# Designing a minibinder against a DUF1617 family protein

The target is a DUF1617 family protein from Bacillaceae, possibly a single domain of it. The site is a mostly helical surface, with hydrophobic side chains set among charged and polar ones, bordered by loops. All structures, and all gains, losses and neutral effects described here, are computed rather than measured.

Target sequence: MIVKIENKYLEQAIDLLFHLSLKGKKSRHRTKLIRKMSERLQEVDEQRVELAKEHAKKDEDGEPVKIDGGKRFDIEDQEAFNHDLKELYEEQLVLDGGDNQGMLKTIRDVLLNCDKEFSGQEAAVYDYLCDQFEGGEA

Starting binder, 85 residues: SSFFLELLRLMLEYFREMHPDPEEVFFFMRMALMLFEEVAEEAEEADDEDREREAREIASQLLHLSRARRREEFEGGGGEEEEEQ

Folding the sequences together gives this model.
Amino acid sequence: MIVKIENKYLEQAIDLLFHLSLKGKKSRHRTKLIRKMSERLQEVDEQRVELAKEHAKKDEDGEPVKIDGGKRFDIEDQEAFNHDLKELYEEQLVLDGGDNQGMLKTIRDVLLNCDKEFSGQEAAVYDYLCDQFEGGEA
Amino acid sequence: SSFFLELLRLMLEYFREMHPDPEEVFFFMRMALMLFEEVAEEAEEADDEDREREAREIASQLLHLSRARRREEFEGGGGEEEEEQ
């Protein structure tokens, strides 16, 4: 069983999964999954910062120029940065079998048998997760 | 009362008072999840659903605050004011 989650869904997936009312093994496996997603989300944030530095204007010492009190980088080519950023967020976290097999099967069953009602963007995230856990290779 | 639940309460108060750096946010997220699971186990053994519900609410607030904090520092991603797509 292989599950693939695009980086752009990680934050909302974490939120959705955390708010599922689960006990015992289901809760522990949900928490294990969220930890893996959180680790990936941290990596994605670090890569986002590196992309911003790469696309930033450089000062006379070759260092990235910062604006807005140092909170943001002064991007030279916004379209190129947006393109690379979109590619980063379309990359996938790949969760394959081995030690994850039990976790993935448990969460698939949780998602497919969920009685909770979702609306708006939350419903779109739920449908996405169901598709990814049901497909295994889509 | 639960020691782990008290730690969750203190973490929420700390987060609100100190505005952790974006890097520290992931530590808070992971600790909130770990402490929630400890409280949830205690609550299940004690048949105390109110305790589990409070722990979930606090952890949920920490997750929300973490998301907001991460967006605050790098919103626009270097010269752009737009949020990431």

The binder engages through its second and third helices and a C-terminal loop. Its L33, F36, R56, A59 and L63 surround target F18, while its F26 rests on target L41, Q42 and D45. Each mutant is built from, and compared with, the best design so far.

## 1. A59K and E73D

With A59K and E73D, the mutant is a much poorer predicted binder. Binder A59, in helix 3, originally packs against target F18, while loop residue E73 only grazes target K71. No reliable binding arrangement emerges. A long, charged lysine may crowd the aromatic ring, but the two substitutions are not separated.

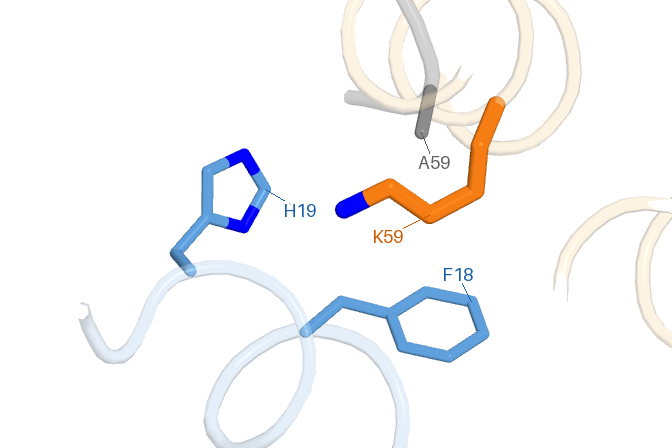
A59K beside target F18 and H19, with the old side chain gray, the new one orange and target residues blue. Each close-up shows one of several predicted models, with close polar atoms joined by dashes; the discussion ignores those that don't recur across predictions.

## 2. R30S, A59E and F74M

Combining R30S, A59E and F74M gives a mutant that greatly underperforms in silico. Beforehand, binder R30 hydrogen-bonds to target Q42, and binder F74 contacts target R48 and V49. Afterwards, the complex is too uncertain to interpret. Both mutants with a charge at binder position 59 fare badly, suggesting, without proving, that it needs a small nonpolar residue.

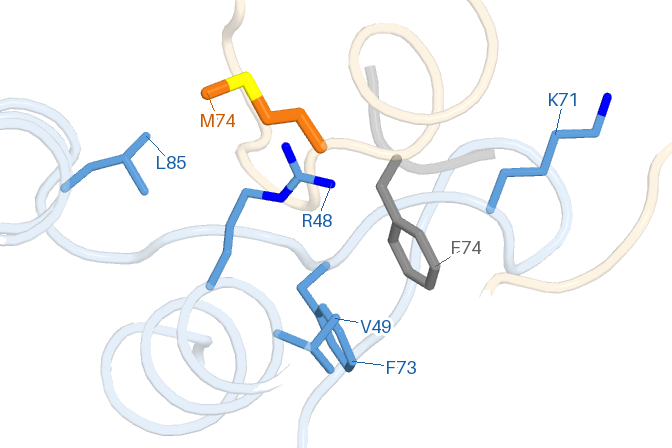
F74M with target R48, V49, K71, F73 and L85.

## 3. E37K

The E37K mutant is a poorer predicted binder. In binder helix 2, glutamate hydrogen-bonds to target S27 and T31; lysine makes no lasting contact, and the binder shifts. Lysine cannot accept hydrogen bonds from these hydroxyls, so the substitution probably removes an anchor.

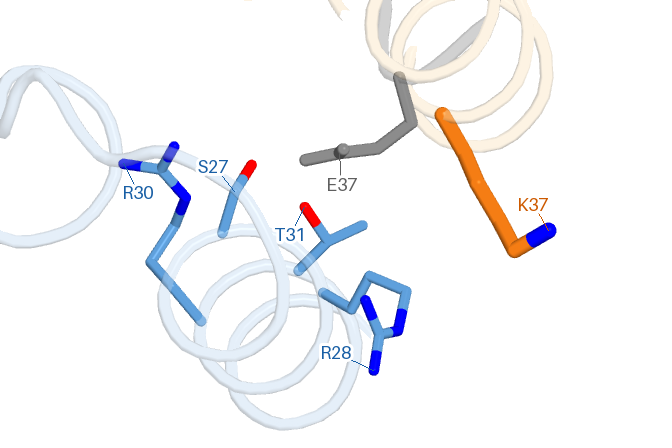
E37K near target S27, R28, R30 and T31.

## 4. S60E

S60E underperforms in silico. Like serine, glutamate at this helix 3 position hydrogen-bonds to target H19, and it adds packing on target F18. Elsewhere, however, binder R56 loses its hydrogen bond to the F18 backbone, and two salt bridges disappear. The larger side chain may disturb the surrounding fit.

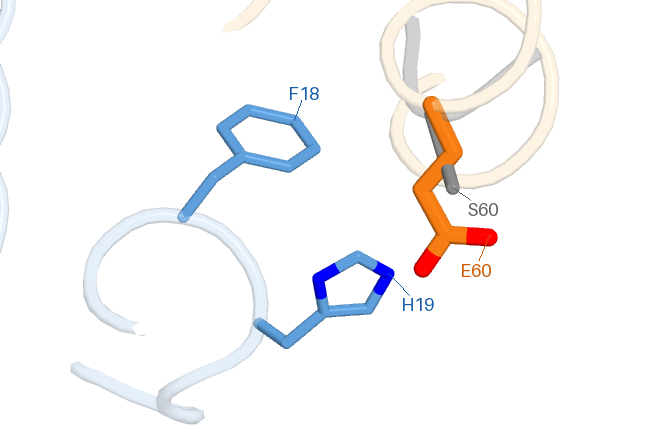
S60E beside target F18 and H19.

## 5. F26L, R30T and E44D

Together, F26L, R30T and E44D make a poorer predicted binder. All three shorten side chains in binder helix 2. Leucine gives up the ring's packing on target L41, Q42 and D45, and threonine loses the hydrogen bond to Q42. Aspartate gains contact with target K23, but the binder moves, plausibly because positions 26 and 30 no longer reach far enough.

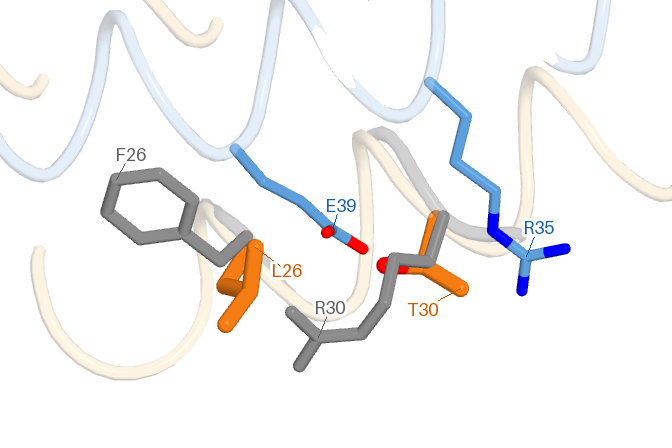
F26L and R30T near target R35 and E39, with the old binder superimposed on the new pose.

## 6. M29Y and E73D

The mutant carrying M29Y and E73D underperforms in silico. In helix 2, tyrosine packs on target I14 and S38, which methionine only brushes; aspartate remains marginal at target K71. The binder shifts, losing the hydrogen bond from its E37 to target S27 and the salt bridge from its R70 to target D45. The added bulk may cost more than it contributes.

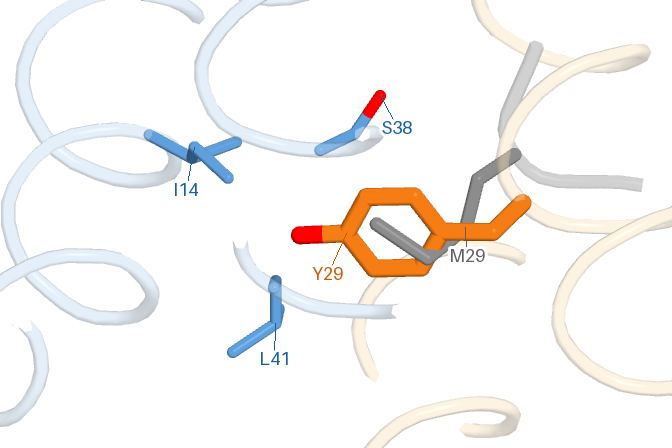
M29Y with target I14, S38 and L41.

## 7. E37N, E52M and F74K

E37N, E52M and F74K yield a far poorer predicted binder. The shorter asparagine keeps the hydrogen bond to target T31 but loses S27. Binder position 52 makes no steady contact either way. Lysine 74 retains the backbone hydrogen bond to target R48 but leaves V49, and binder R56 leaves target F18. Any of these losses could contribute.

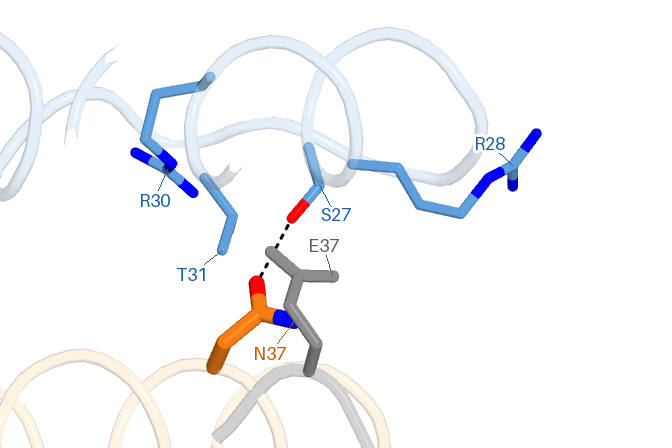
E37N near target S27, R28, R30 and T31.

## 8. R67K and G79E

With R67K and G79E, the mutant outperforms the starting design in silico, and both are carried forward. In helix 3, lysine still packs on target E11 but lacks arginine's salt bridge. The new loop glutamate only skims target R72, while binder E75 gains packing on target F73. Several other polar contacts vanish, so the contacts do not readily explain the gain.

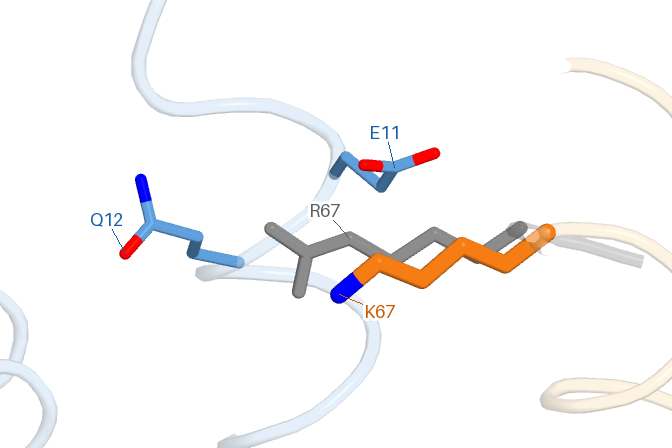
R67K beside target E11 and Q12.

## 9. R56H

R56H performs about the same in silico as the best design so far and is not kept. Histidine preserves this helix 3 position's packing on target F18, adds packing on H19 and hydrogen-bonds to the F18 backbone. Binder R70 meanwhile loses contact with target L41, so gains and losses may cancel.

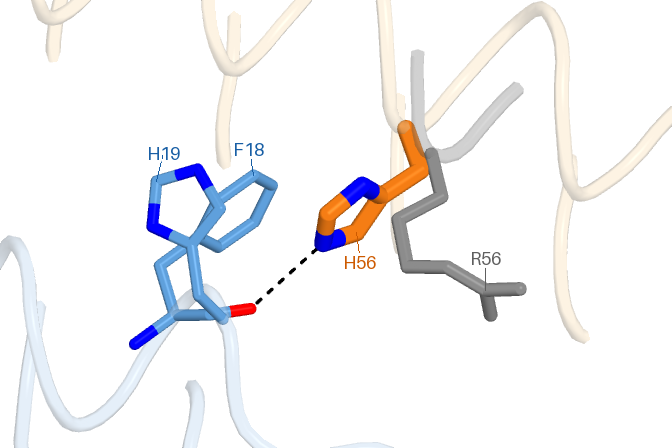
R56H beside target F18 and H19.

## 10. F36Y

After F36Y, predicted binding is essentially unchanged, and phenylalanine stays. Both rings pack from binder helix 2 against target F18. The added hydroxyl finds no hydrogen-bond partner on the target and appears merely tolerated.

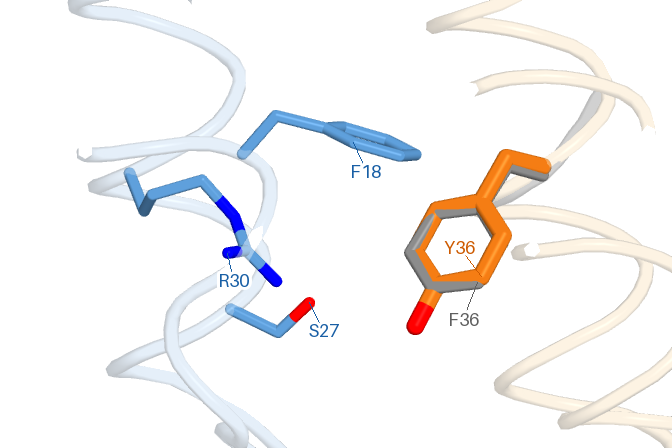
F36Y with target F18, S27 and R30.

## 11. F74Y and E84Q

The pair F74Y and E84Q produces a poorer predicted binder. Binder F74 packs on target D45 in the best design so far, whereas tyrosine lies against V49, and the binder is displaced. Position 84 has no lasting contact in either form, making the tyrosine the likelier cause.

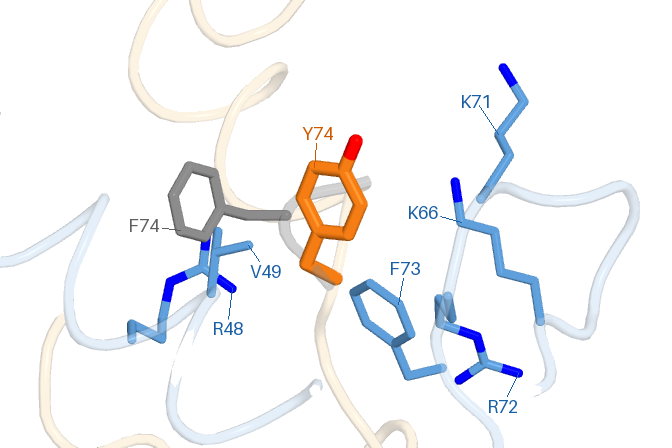
F74Y near target R48, V49, K66, K71, R72 and F73, with the old binder superimposed on the new pose.

## 12. F26V and R70N

With F26V and R70N, the mutant underperforms by a wide margin in silico. From helix 3, binder R70 forms salt bridges with target E11 and D45 and packs on L41; short, neutral asparagine does none of this. Valine retains only target Q42 of phenylalanine's three partners. The binder shifts and its E37 loses both hydrogen bonds, suggesting that this patch steadies the wider interface.

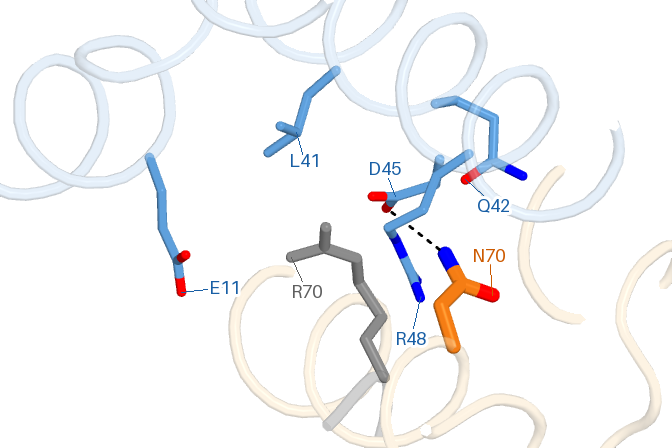
R70N with target E11, L41, Q42, D45 and R48.

## 13. F26M, E75K and E81D

F26M, E75K and E81D give a poorer predicted binder. Methionine covers target S38, L41 and Q42 but misses D45. Lysine loses the packing of binder E75 on target K71 and F73, perhaps repelled by that basic loop. Binder position 81 stays uninvolved, and the binder again moves.

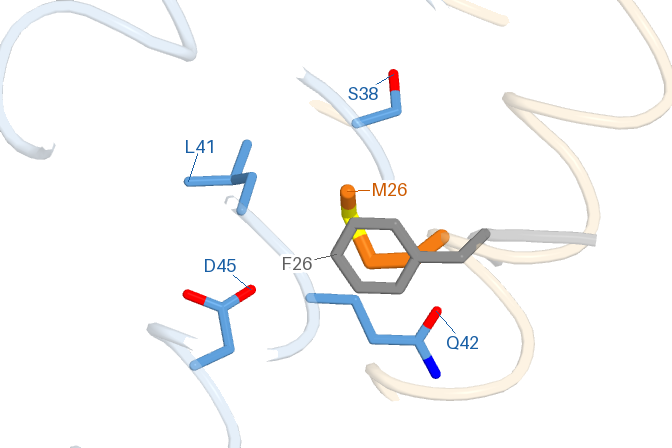
F26M with target S38, L41, Q42 and D45.

## 14. L10E, E73L and F74P

Introducing L10E, E73L and F74P creates a better predicted binder, and all three are carried forward. Position 10, in helix 1, has no steady target contact. Leucine 73 packs on target D45, while proline 74 packs on target F73 and hydrogen-bonds through its backbone to R48. Binder E75 now pairs backbone to backbone with target K71 and F73. Proline restricts backbone motion and may organize the loop, although its effect is not isolated.

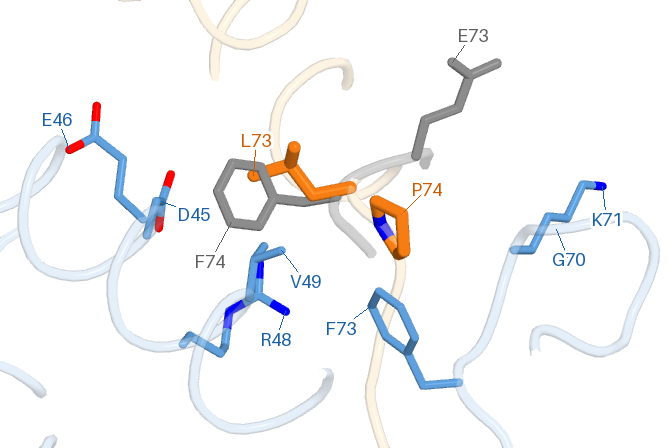
F74P and E73L with target D45, E46, R48, V49, G70, K71 and F73.

## 15. E37D, L73R and E75A

The combination of E37D, L73R and E75A is a much poorer predicted binder. Aspartate, one methylene shorter than glutamate, loses the hydrogen bonds to target S27 and T31. Arginine 73 forms a salt bridge with target D45, but binder R70 loses its own, suggesting competition. Alanine 75 preserves the backbone pairing, so the other two substitutions are the likelier causes.

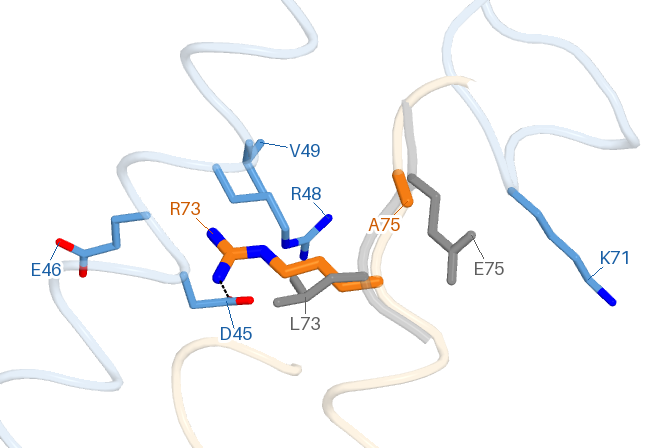
L73R and E75A near target D45, E46, R48, V49 and K71.

## 16. E75V

E75V outperforms the best design so far in silico and is kept. Valine retains the backbone hydrogen bond with target F73, though not K71, and packs on target R48. Its branched side chain probably suits the aliphatic stem of that arginine. Binder M29 and R30 also gain packing on target I14 and S38, respectively.

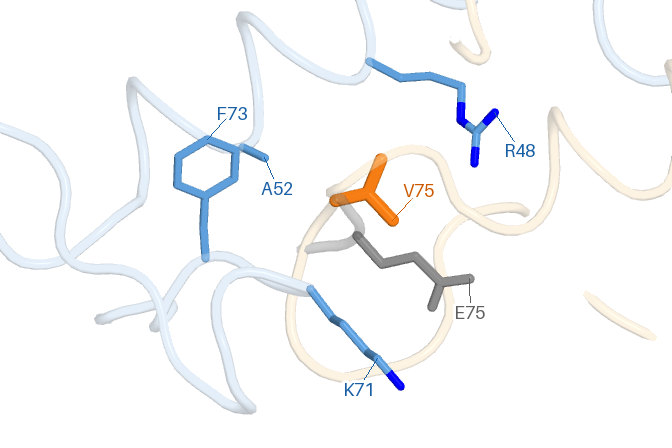
E75V with target R48, A52, K71 and F73.

## The final design

Mutant 16 is the best overall, carrying L10E, R67K, E73L, F74P, E75V and G79E. It is a far better predicted binder than the start, with a confidently modelled interface.

Final sequence: SSFFLELLREMLEYFREMHPDPEEVFFFMRMALMLFEEVAEEAEEADDEDREREAREIASQLLHLSKARRRELPVGGGEEEEEEQ

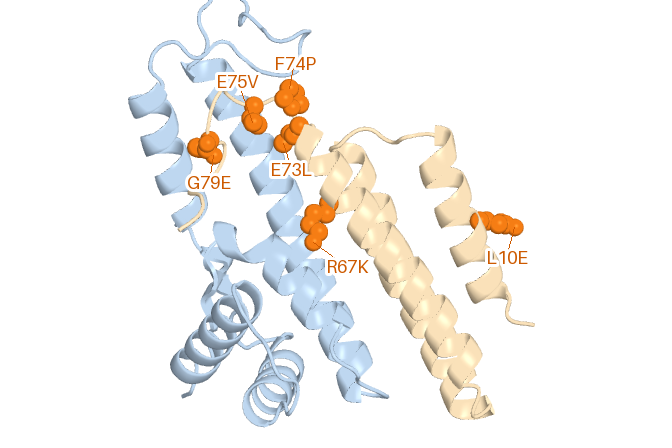
The final complex, with the target pale blue, the binder pale orange and side chains that differ from the start as orange spheres.

## What this target wants from a binder

Around target F18, the predictions favor nonpolar packing from binder L33, F36, A59 and L63, with a small serine at 60 facing target H19. Tyrosine at binder position 36 and histidine at 56 are tolerated. Glutamate at 60 is disfavored, as, probably, is a charge at 59.

They favor glutamate at binder position 37, long enough to hydrogen-bond to both target S27 and T31; every mutant with lysine, asparagine or aspartate there fares worse. They also favor keeping binder F26 against target L41, Q42 and D45, binder R30 reaching target S38 and Q42, and binder R70 bridging target E11 and D45, though these three were only changed in combination.

In the binder loop, the predictions favor leucine, proline and valine at 73 to 75, packing on target D45, R48 and V49 and pairing with the target F73 backbone. Only valine's benefit is shown on its own. Mutants with a positive charge at these loop positions all underperform in silico, and a new contact is best avoided if it displaces an established anchor.